Substitutions in a minibinder against a Ypuh-like transcriptional regulator

The target is a Ypuh-like transcriptional regulator from Eubacteriales.

Target sequence: MRREDIKNIIEAIMFAYSEPISIGELNSIINEELSSKEIELMLNSLIEEYKENNRGIQIIKLENKYQMTTNKEYAGFIKKLLEPKKRKH

Starting binder sequence: SVSRAEITLFYDLVLEALSLFREIGDERAADRASAEFQAKFAERRERKAEAEEEGGEDYSERLARIDREFARRMEEFLSELLEEARRLAQ

Computed backbone of the complex, before any changes:
């Protein structure tokens, strides 16, 4: 499996998974006998790519967990989705 | 359920608090806050896994309750955290 394929798979997993995810969890799901170092390098590449292009989504690392989030520059627009117009929780 | 919009705003709030704690040099407060933030996600995941294994007729209601508790406790934690961080940084 090519590096670009694995990066796309990581991106898809993180989009579908609504919780912070570790390198170990990603490795377990991908199951391609990759080292933790290899997955970390691909994650860092993705993070940098999102930052350099100022994309609307970003990947945040916190406490060795990774989460796909929206770019905080656009937080005002996200808050509008949650404004009370008879929305239920 | 907890929407992706809610989750991303939780991250925005915790990152603001961490930035403030680090600005005043309180790395211990920043470390505690980040650890507690991630622990809440871990607790939610563990409770959902337990509910899924247990199953039963009230399975869907138990999952909904887990999500409501998670959102409530996260909002309370972040509100108190930001109040403290902003007070110390002024």
């Amino acid at each position: 499996m090519r590096r670009e394929d694995i990066k796309n798979i990581i991106e898809a997993i993180m989009f579908a998974y609504s919780e912070p995810i570790s390198i170990g969890e990603l490795n377990s799901i991908i199951n391609e006998e990759l080292s933790s170092k290899e997955i970390e390098l691909m994650l860092n590449s993705l993070i940098e790519e999102y930052k350099e292009n100022n994309r609307g989504i970003q990947i945040i690392k916190l406490e060795n967990k990774y989460q796909m989030t929206t770019n905080k520059e656009y937080a005002g627009f996200i808050k509008k989705l949650l404004e009370p117009k008879k929305r239920k929780h | 359920s907890v929407s992706r919009a809610e989750i991303t705003l939780f991250y925005d709030l915790v990152l603001e608090a961490l930035s403030l704690f680090r600005e005043i040099g309180d790395e211990r407060a920043a470390d505690r806050a980040s650890a507690e933030f991630q622990a809440k996600f871990a607790e939610r995941r563990e409770r959902k896994a337990e509910a899924e294994e247990e199953g039963g007729e009230d399975y869907s209601e138990r999952l909904a309750r887990i999500d409501r508790e998670f959102a409530r406790r996260m909002e309370e934690f972040l509100s108190e955290l930001l109040e403290e961080a902003r007070r110390l940084a002024q």

All structures and effects on binding described here are computed predictions, not laboratory measurements.

The first variant makes Ile7Val and Leu18Ile in the binder's first helix, where Ile7 rests against target Ser18 and Gln67 and Leu18 grazes target Leu62. The pair is predicted to be neutral, so the starting design remains the template for further substitutions. The shorter valine keeps only Gln67, while Ile18 settles against Leu62, possibly offsetting the loss.

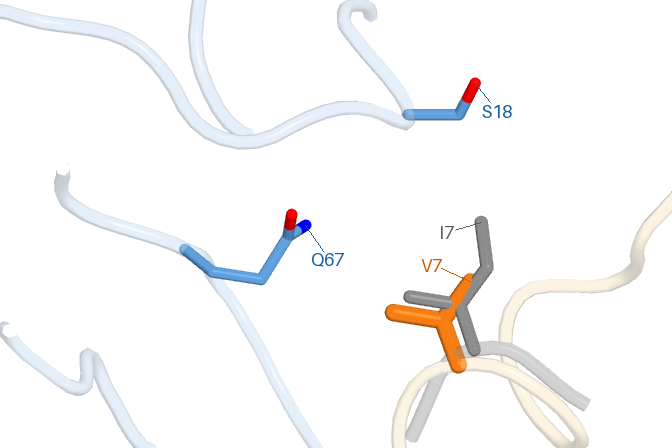
Ile7Val beside target Ser18 and Gln67, with the old side chain gray, the new one orange and target residues blue. The close-ups each come from a single predicted structure, whose polar contacts are dashed; the description keeps to bonds found in a majority of the models.

Arg4Leu removes a hydrogen bond to the backbone of target Phe15, and Leu9Phe replaces a side chain lying against target Ile78, Lys79 and Leu82. The variant ranks about level with the template and is set aside. Leu4 makes nonpolar contact with target Phe15 and Met68, which may compensate for Phe9 finding no consistent partner.

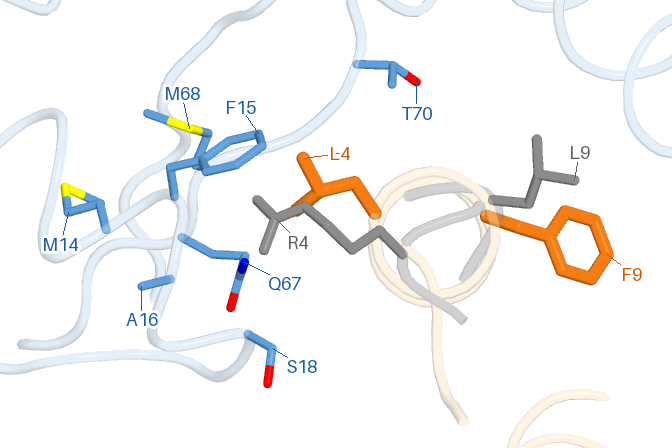
Arg4Leu and Leu9Phe, with target residues including Phe15 and Met68.

Arg4Glu reverses the charge beside the target's Phe15 backbone, while Ile7Trp adds bulk next to target Ser18 and Gln67. This variant ranks far lower, with no reliable binding pose. Glutamate cannot donate arginine's hydrogen bond, and tryptophan may be too large, but their effects cannot be separated.

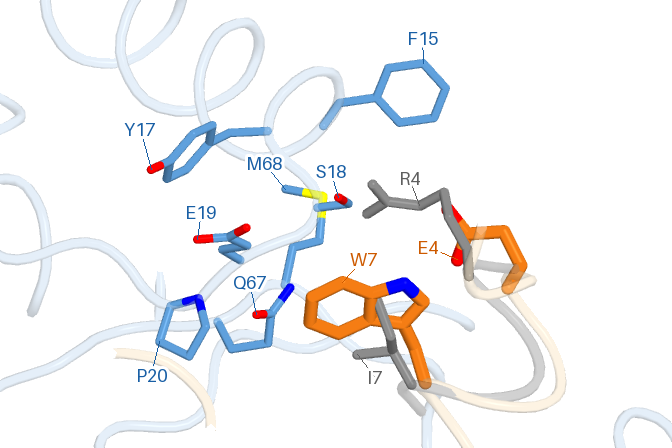
Arg4Glu and Ile7Trp laid onto the template's pose, near target Phe15, Ser18 and Gln67.

Thr8Leu and Tyr11His alter neighboring turns of the first helix. Thr8 touches target Thr69 and hydrogen-bonds to both the backbone and side chain of target Thr70, while Tyr11 covers target Ile60, Gln67 and Thr69. The modelled interface deteriorates sharply, leaving the binder's placement uncertain. Leucine lacks the hydroxyl for those bonds and histidine offers less nonpolar surface, so either could be responsible.

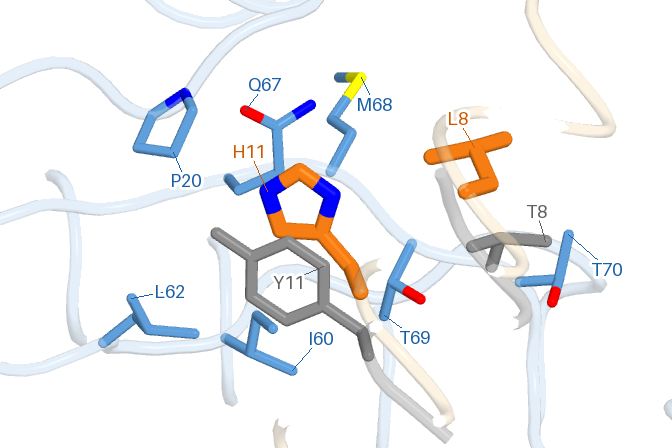
Thr8Leu and Tyr11His, with target Ile60, Gln67, Thr69 and Thr70.

Thr8Ser removes a methyl group beside target Thr69 and Thr70. It comes with Arg45His in the second helix, where arginine hydrogen-bonds to target Tyr17 and forms a salt bridge with target Glu25. The combination is predicted to be strongly beneficial and becomes the template. Ser8 preserves threonine's contacts, while His45 switches to touching and hydrogen-bonding with target Glu19. The smaller serine may fit more easily, though neither substitution is tried alone.

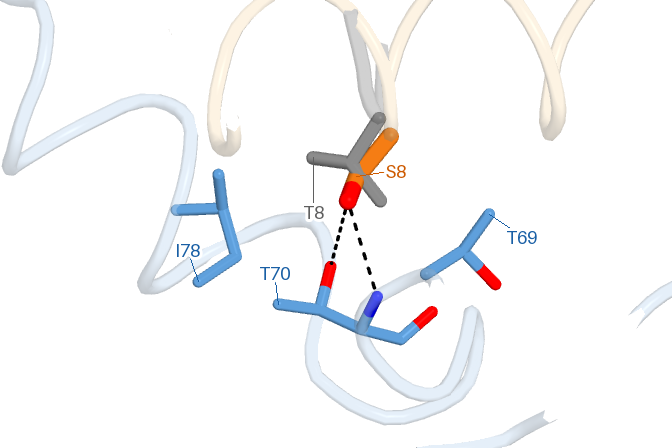
Thr8Ser beside target Thr69 and Thr70.

Asp12Val, Ala35Arg and Phe41Tyr replace residues that respectively touch target Lys72, brush target Glu63 and lie on target Pro20. Together they rank much lower. Val12 adds contact with target Ala75 and Tyr41 with target Glu19, but Arg35 remains marginal and binder Ile7, Ser8 and Gln38 each lose a packing contact. Removing a negative charge beside Lys72 may contribute.

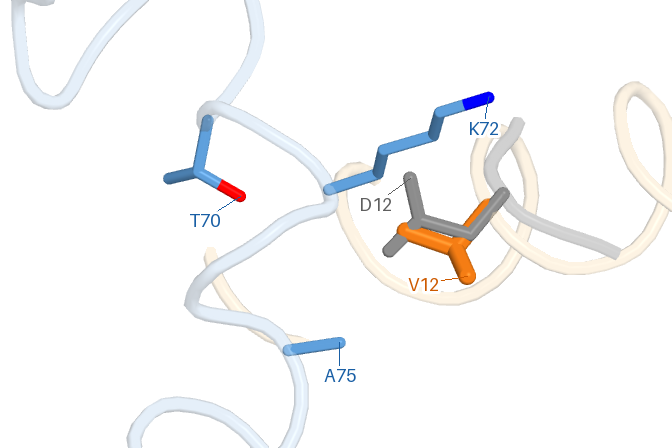
Asp12Val with target Thr70, Lys72 and Ala75.

Leu18Tyr, Gln38Met and Arg44Asp come next. In the template, Leu18 touches target Leu62, and Arg44 only skims target Ser18 and Glu19. Gln38 sits among target Pro20, Glu63 and Lys65 and hydrogen-bonds to the Leu62 backbone. The ranking hardly moves, and the template stays. Tyr18 and Asp44 make no lasting contact, while Met38 trades the hydrogen bond for packing against Leu62, suggesting that this site accepts a nonpolar chain.

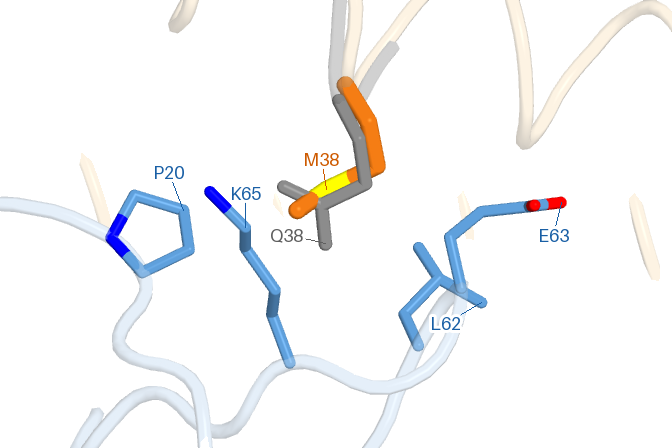
Gln38Met among target Pro20, Leu62, Glu63 and Lys65.

Glu6Val changes a neighbor of target Leu82, and Phe37Gly removes a ring resting on target Leu62. The pair is predicted to be severely deleterious, and no dependable pose emerges. Glycine gives up packing and favors helices poorly, so the binder's own structure may suffer, although valine could also contribute.

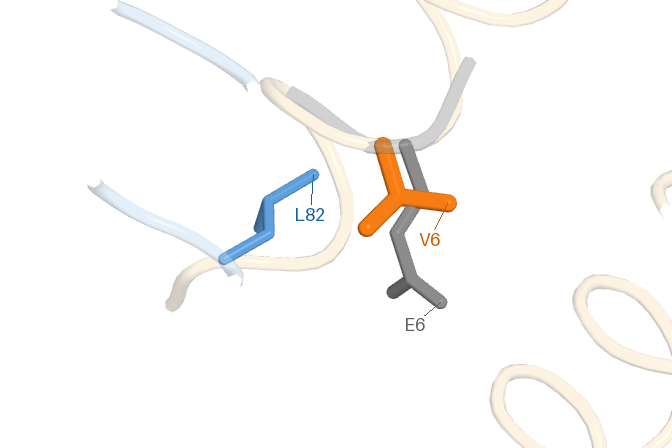
Glu6Val beside target Leu82.

Leu9His alters the contact with target Ala75, Ile78, Lys79 and Leu82, and Phe37Leu shrinks the side chain on target Leu62. The variant falls far below the template and cannot be placed with confidence. Polar histidine may suit that largely nonpolar helix face poorly, or leucine may leave a gap where the ring was.

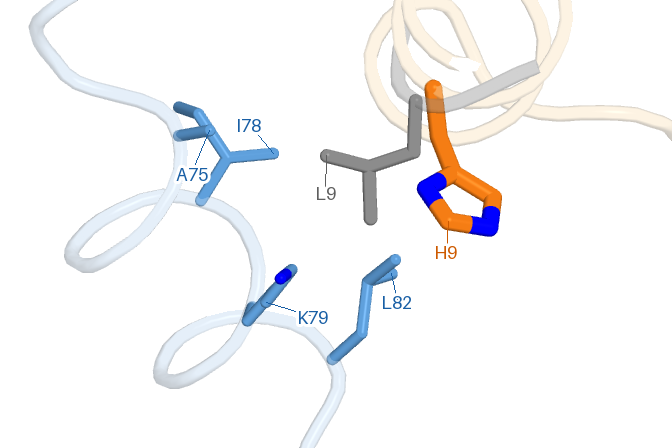
Leu9His laid onto the template's pose, with target Ala75, Ile78, Lys79 and Leu82.

Ser8Trp and Gln38Phe put rings in place of the hydrogen-bonding partners of target Thr70 and the target's Leu62 backbone. The modelled interface deteriorates badly, with no trustworthy pose. Crowding at position 8 would fit the earlier leucine result, but Phe38 may also be too bulky.

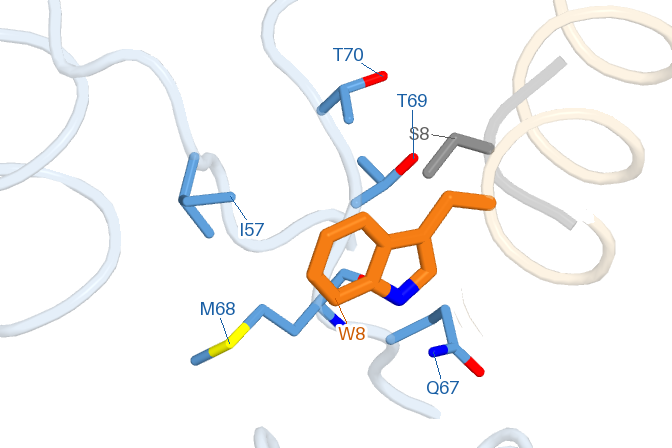
Ser8Trp with target residues including Thr69 and Thr70.

In the second helix, Ser34Ile replaces a residue that touches target Leu62 and hydrogen-bonds to target Glu63, and Phe41Glu replaces the ring on target Pro20. This pair ranks far lower, and its pose is unresolved. Isoleucine cannot make serine's bond, and glutamate would bring negative charge near target Glu19; both are plausible costs.

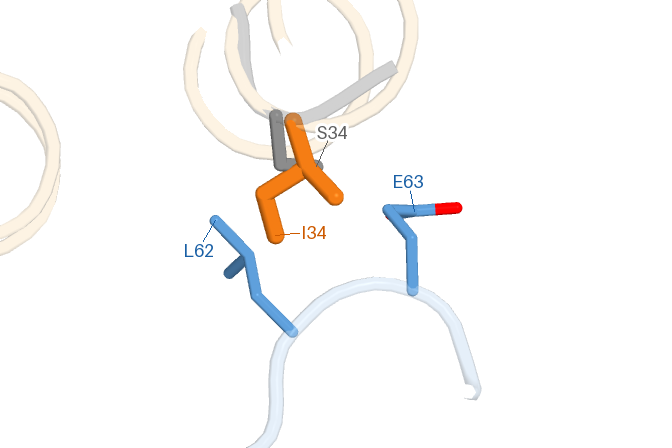
Ser34Ile laid onto the template's pose, beside target Leu62 and Glu63.

Ile7Trp, Leu9Ile and Phe37Ser change the binder's contacts with target Gln67, the target helix carrying Leu82, and target Leu62, respectively. The set is predicted to be strongly deleterious and yields no convincing pose. Both variants containing Trp7 fare poorly, as do all those replacing Phe37, which casts suspicion on these choices without isolating either.

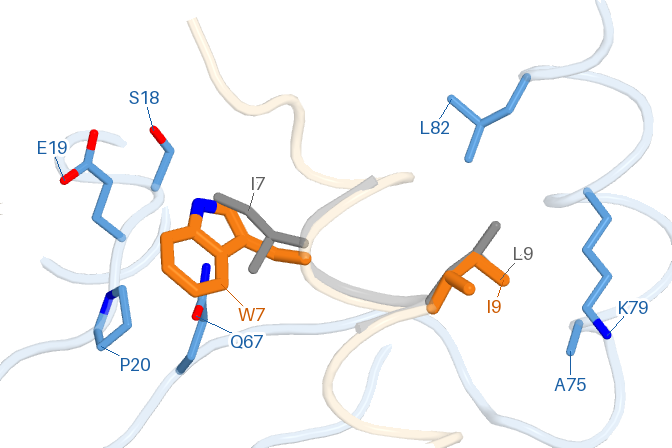
Leu9Ile and Ile7Trp, with target residues including Ser18, Gln67, Lys79 and Leu82.

Tyr11Trp enlarges the ring over target Ile60, Gln67 and Thr69. With it come Ile24Ala, at a position with no regular target contact, and Gln38Leu, at the hydrogen bond to the target's Leu62 backbone. The modelled interface improves, and all three enter the template. Trp11 keeps tyrosine's partners, extends to target Pro20 and Leu62, and hydrogen-bonds to Gln67. Leu38 packs much as methionine did, and Ala24 stays out of contact. The broader ring is an attractive explanation, though its share is unknown.

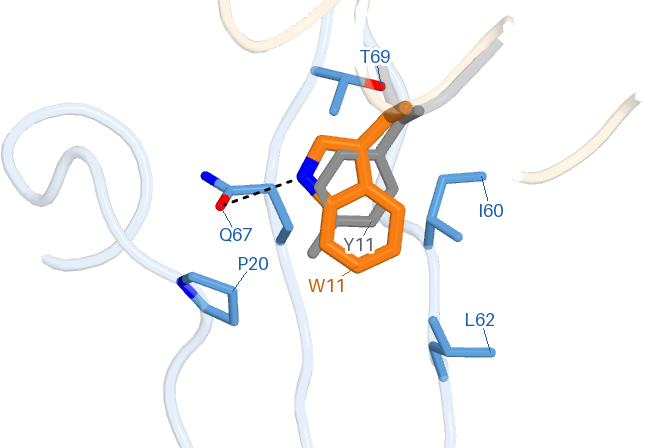
Tyr11Trp among target Pro20, Ile60, Leu62, Gln67 and Thr69.

Trp11Leu removes that ring from its site between target Pro20 and Thr69, while Leu18Phe enlarges a residue at the edge of target Leu62. The variant ranks much lower. Phe18 now lies against Leu62, but Leu11 loses Pro20 and the Gln67 hydrogen bond, and binder Asp31 comes close to the like-charged target Glu63. Since earlier changes at position 18 appear in neutral variants, the missing tryptophan is the likelier cause.

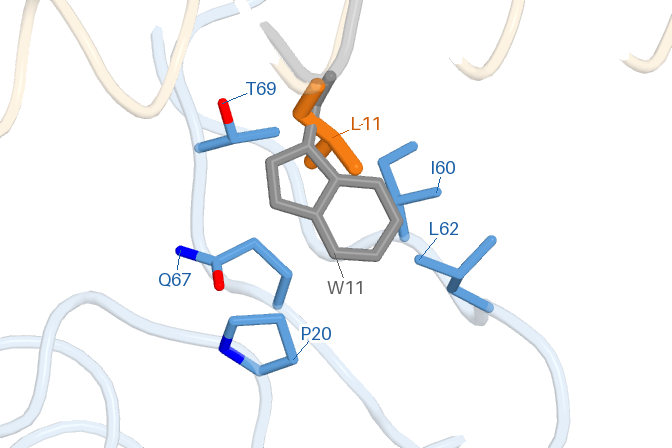
Trp11Leu with target Pro20, Ile60, Leu62, Gln67 and Thr69.

Ile7Asn makes the residue against target Ser18 polar, and His45Tyr replaces the hydrogen-bonding partner of target Glu19. The pair is predicted to be deleterious. Asn7 bonds to the Ser18 backbone, but Tyr45 merely brushes target Tyr17, and binder Phe41 also loses Glu19. The new bond perhaps does not repay these losses.

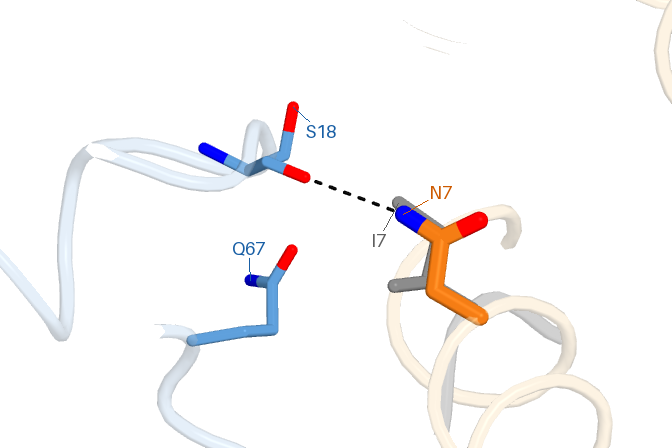
Ile7Asn beside target Ser18 and Gln67.

Phe41Met, Arg44Tyr and His45Gln all face one target loop, where Phe41 covers Glu19 and Pro20, Arg44 grazes Ser18 and Glu19, and His45 bonds to Glu19. The variant ranks lower. Met41 retains only Pro20, Tyr44 has no stable partner, and Gln45 touches Glu19 without a hydrogen bond. Binder Arg4 also loses backbone bonds to the target, so the cost may be spread across the interface.

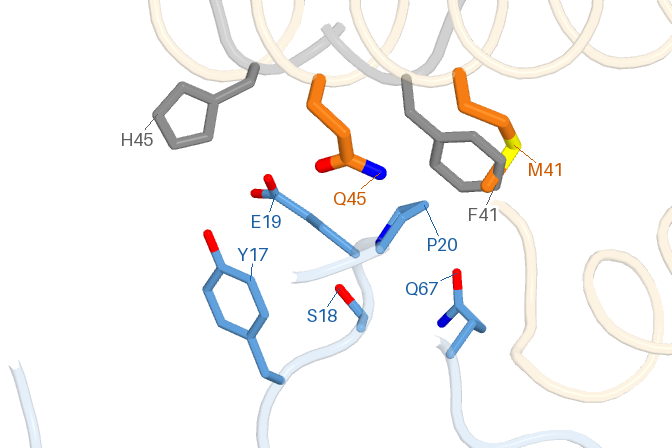
Phe41Met and His45Gln near target Tyr17, Ser18, Glu19 and Pro20.

Ala35Ser changes a residue only just reaching target Glu63, and His45Lys puts a positive charge where histidine bonds to target Glu19. The variant ranks higher and is adopted as the template. Lys45 hydrogen-bonds to target Tyr17 and forms a salt bridge with target Glu25, as the original arginine did. The backbone of Ser35 bonds to Glu63, and binder Ser34 regains its own bond there. Better polar pairing at either site could explain the gain.

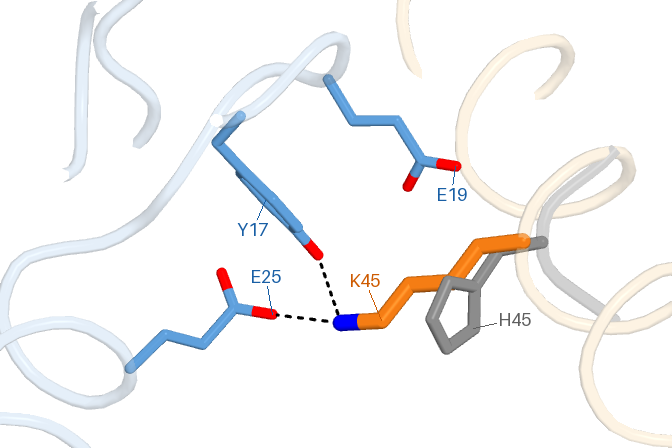
His45Lys with target Tyr17, Glu19 and Glu25.

Arg4Lys replaces a residue that now hydrogen-bonds to the backbones of target Met14, Phe15 and Met68, and Ala5Arg lengthens a small one against target Leu82. The modelled interface deteriorates greatly. Lys4 keeps only Phe15. Arg5 reaches target Leu81 as well as Leu82, but binder Glu6, Ile7 and Ser8 each lose a contact. Lysine may not reproduce arginine's spread of bonds, but because Leu4 appears in a neutral variant, displacement of the helix by Arg5 is also plausible.

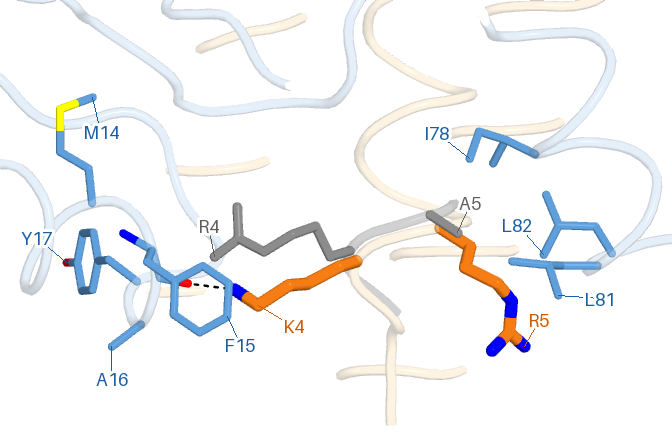
Arg4Lys and Ala5Arg, with target residues including Met14, Phe15, Leu81 and Leu82.

Glu52Arg in the second helix and Leu88Ala in the third change residues with no sustained target contact. They are predicted to be neutral and are not kept. Neither new side chain engages the target, which probably explains the lack of effect.

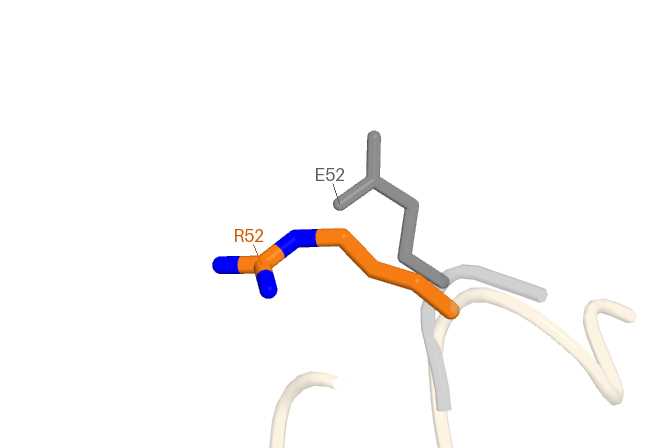
Glu52Arg, with no target residue near enough to be drawn.

The best design carries Thr8Ser, Tyr11Trp, Ile24Ala, Ala35Ser, Gln38Leu and Arg45Lys. It ranks far higher than the starting design, and its interface is predicted with confidence.

Final binder sequence: SVSRAEISLFWDLVLEALSLFREAGDERAADRASSEFLAKFAERKERKAEAEEEGGEDYSERLARIDREFARRMEEFLSELLEEARRLAQ

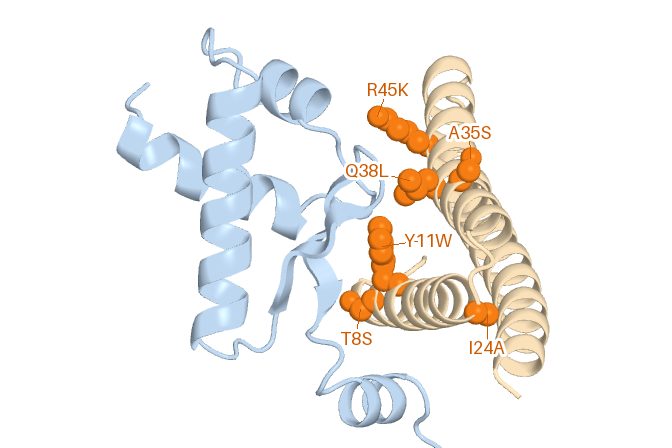
The final complex, with the target pale blue, the binder pale orange and side chains that differ from the start as orange spheres.

Although every substitution is assessed alongside others, the predictions favor a recognizable pattern. On the binder's first helix, it is a small hydroxyl side chain at position 8 for target Thr70, and tryptophan at 11 spanning target Pro20, Ile60, Leu62, Gln67 and Thr69. Arg4 suits the target backbone at Met14, Phe15 and Met68, while Ala5 and Leu9 meet the helix carrying target Leu82, and Asp12 lies beside target Lys72.

On the second helix, the predictions favor serines at 34 and 35 near target Glu63, an aliphatic residue at 38 against target Pro20 and Leu62, phenylalanine at 41 over Pro20, and lysine at 45 for target Tyr17 and Glu25. Phe37 appears worth keeping even though its target contact comes and goes, while positions 18, 52 and 88 seem tolerant. The choices to avoid, on this predicted evidence, are large side chains at 5 and 8, tryptophan at 7, smaller residues at 11 or 37, acidic ones at 4 or 41, and loss of the charge at 12.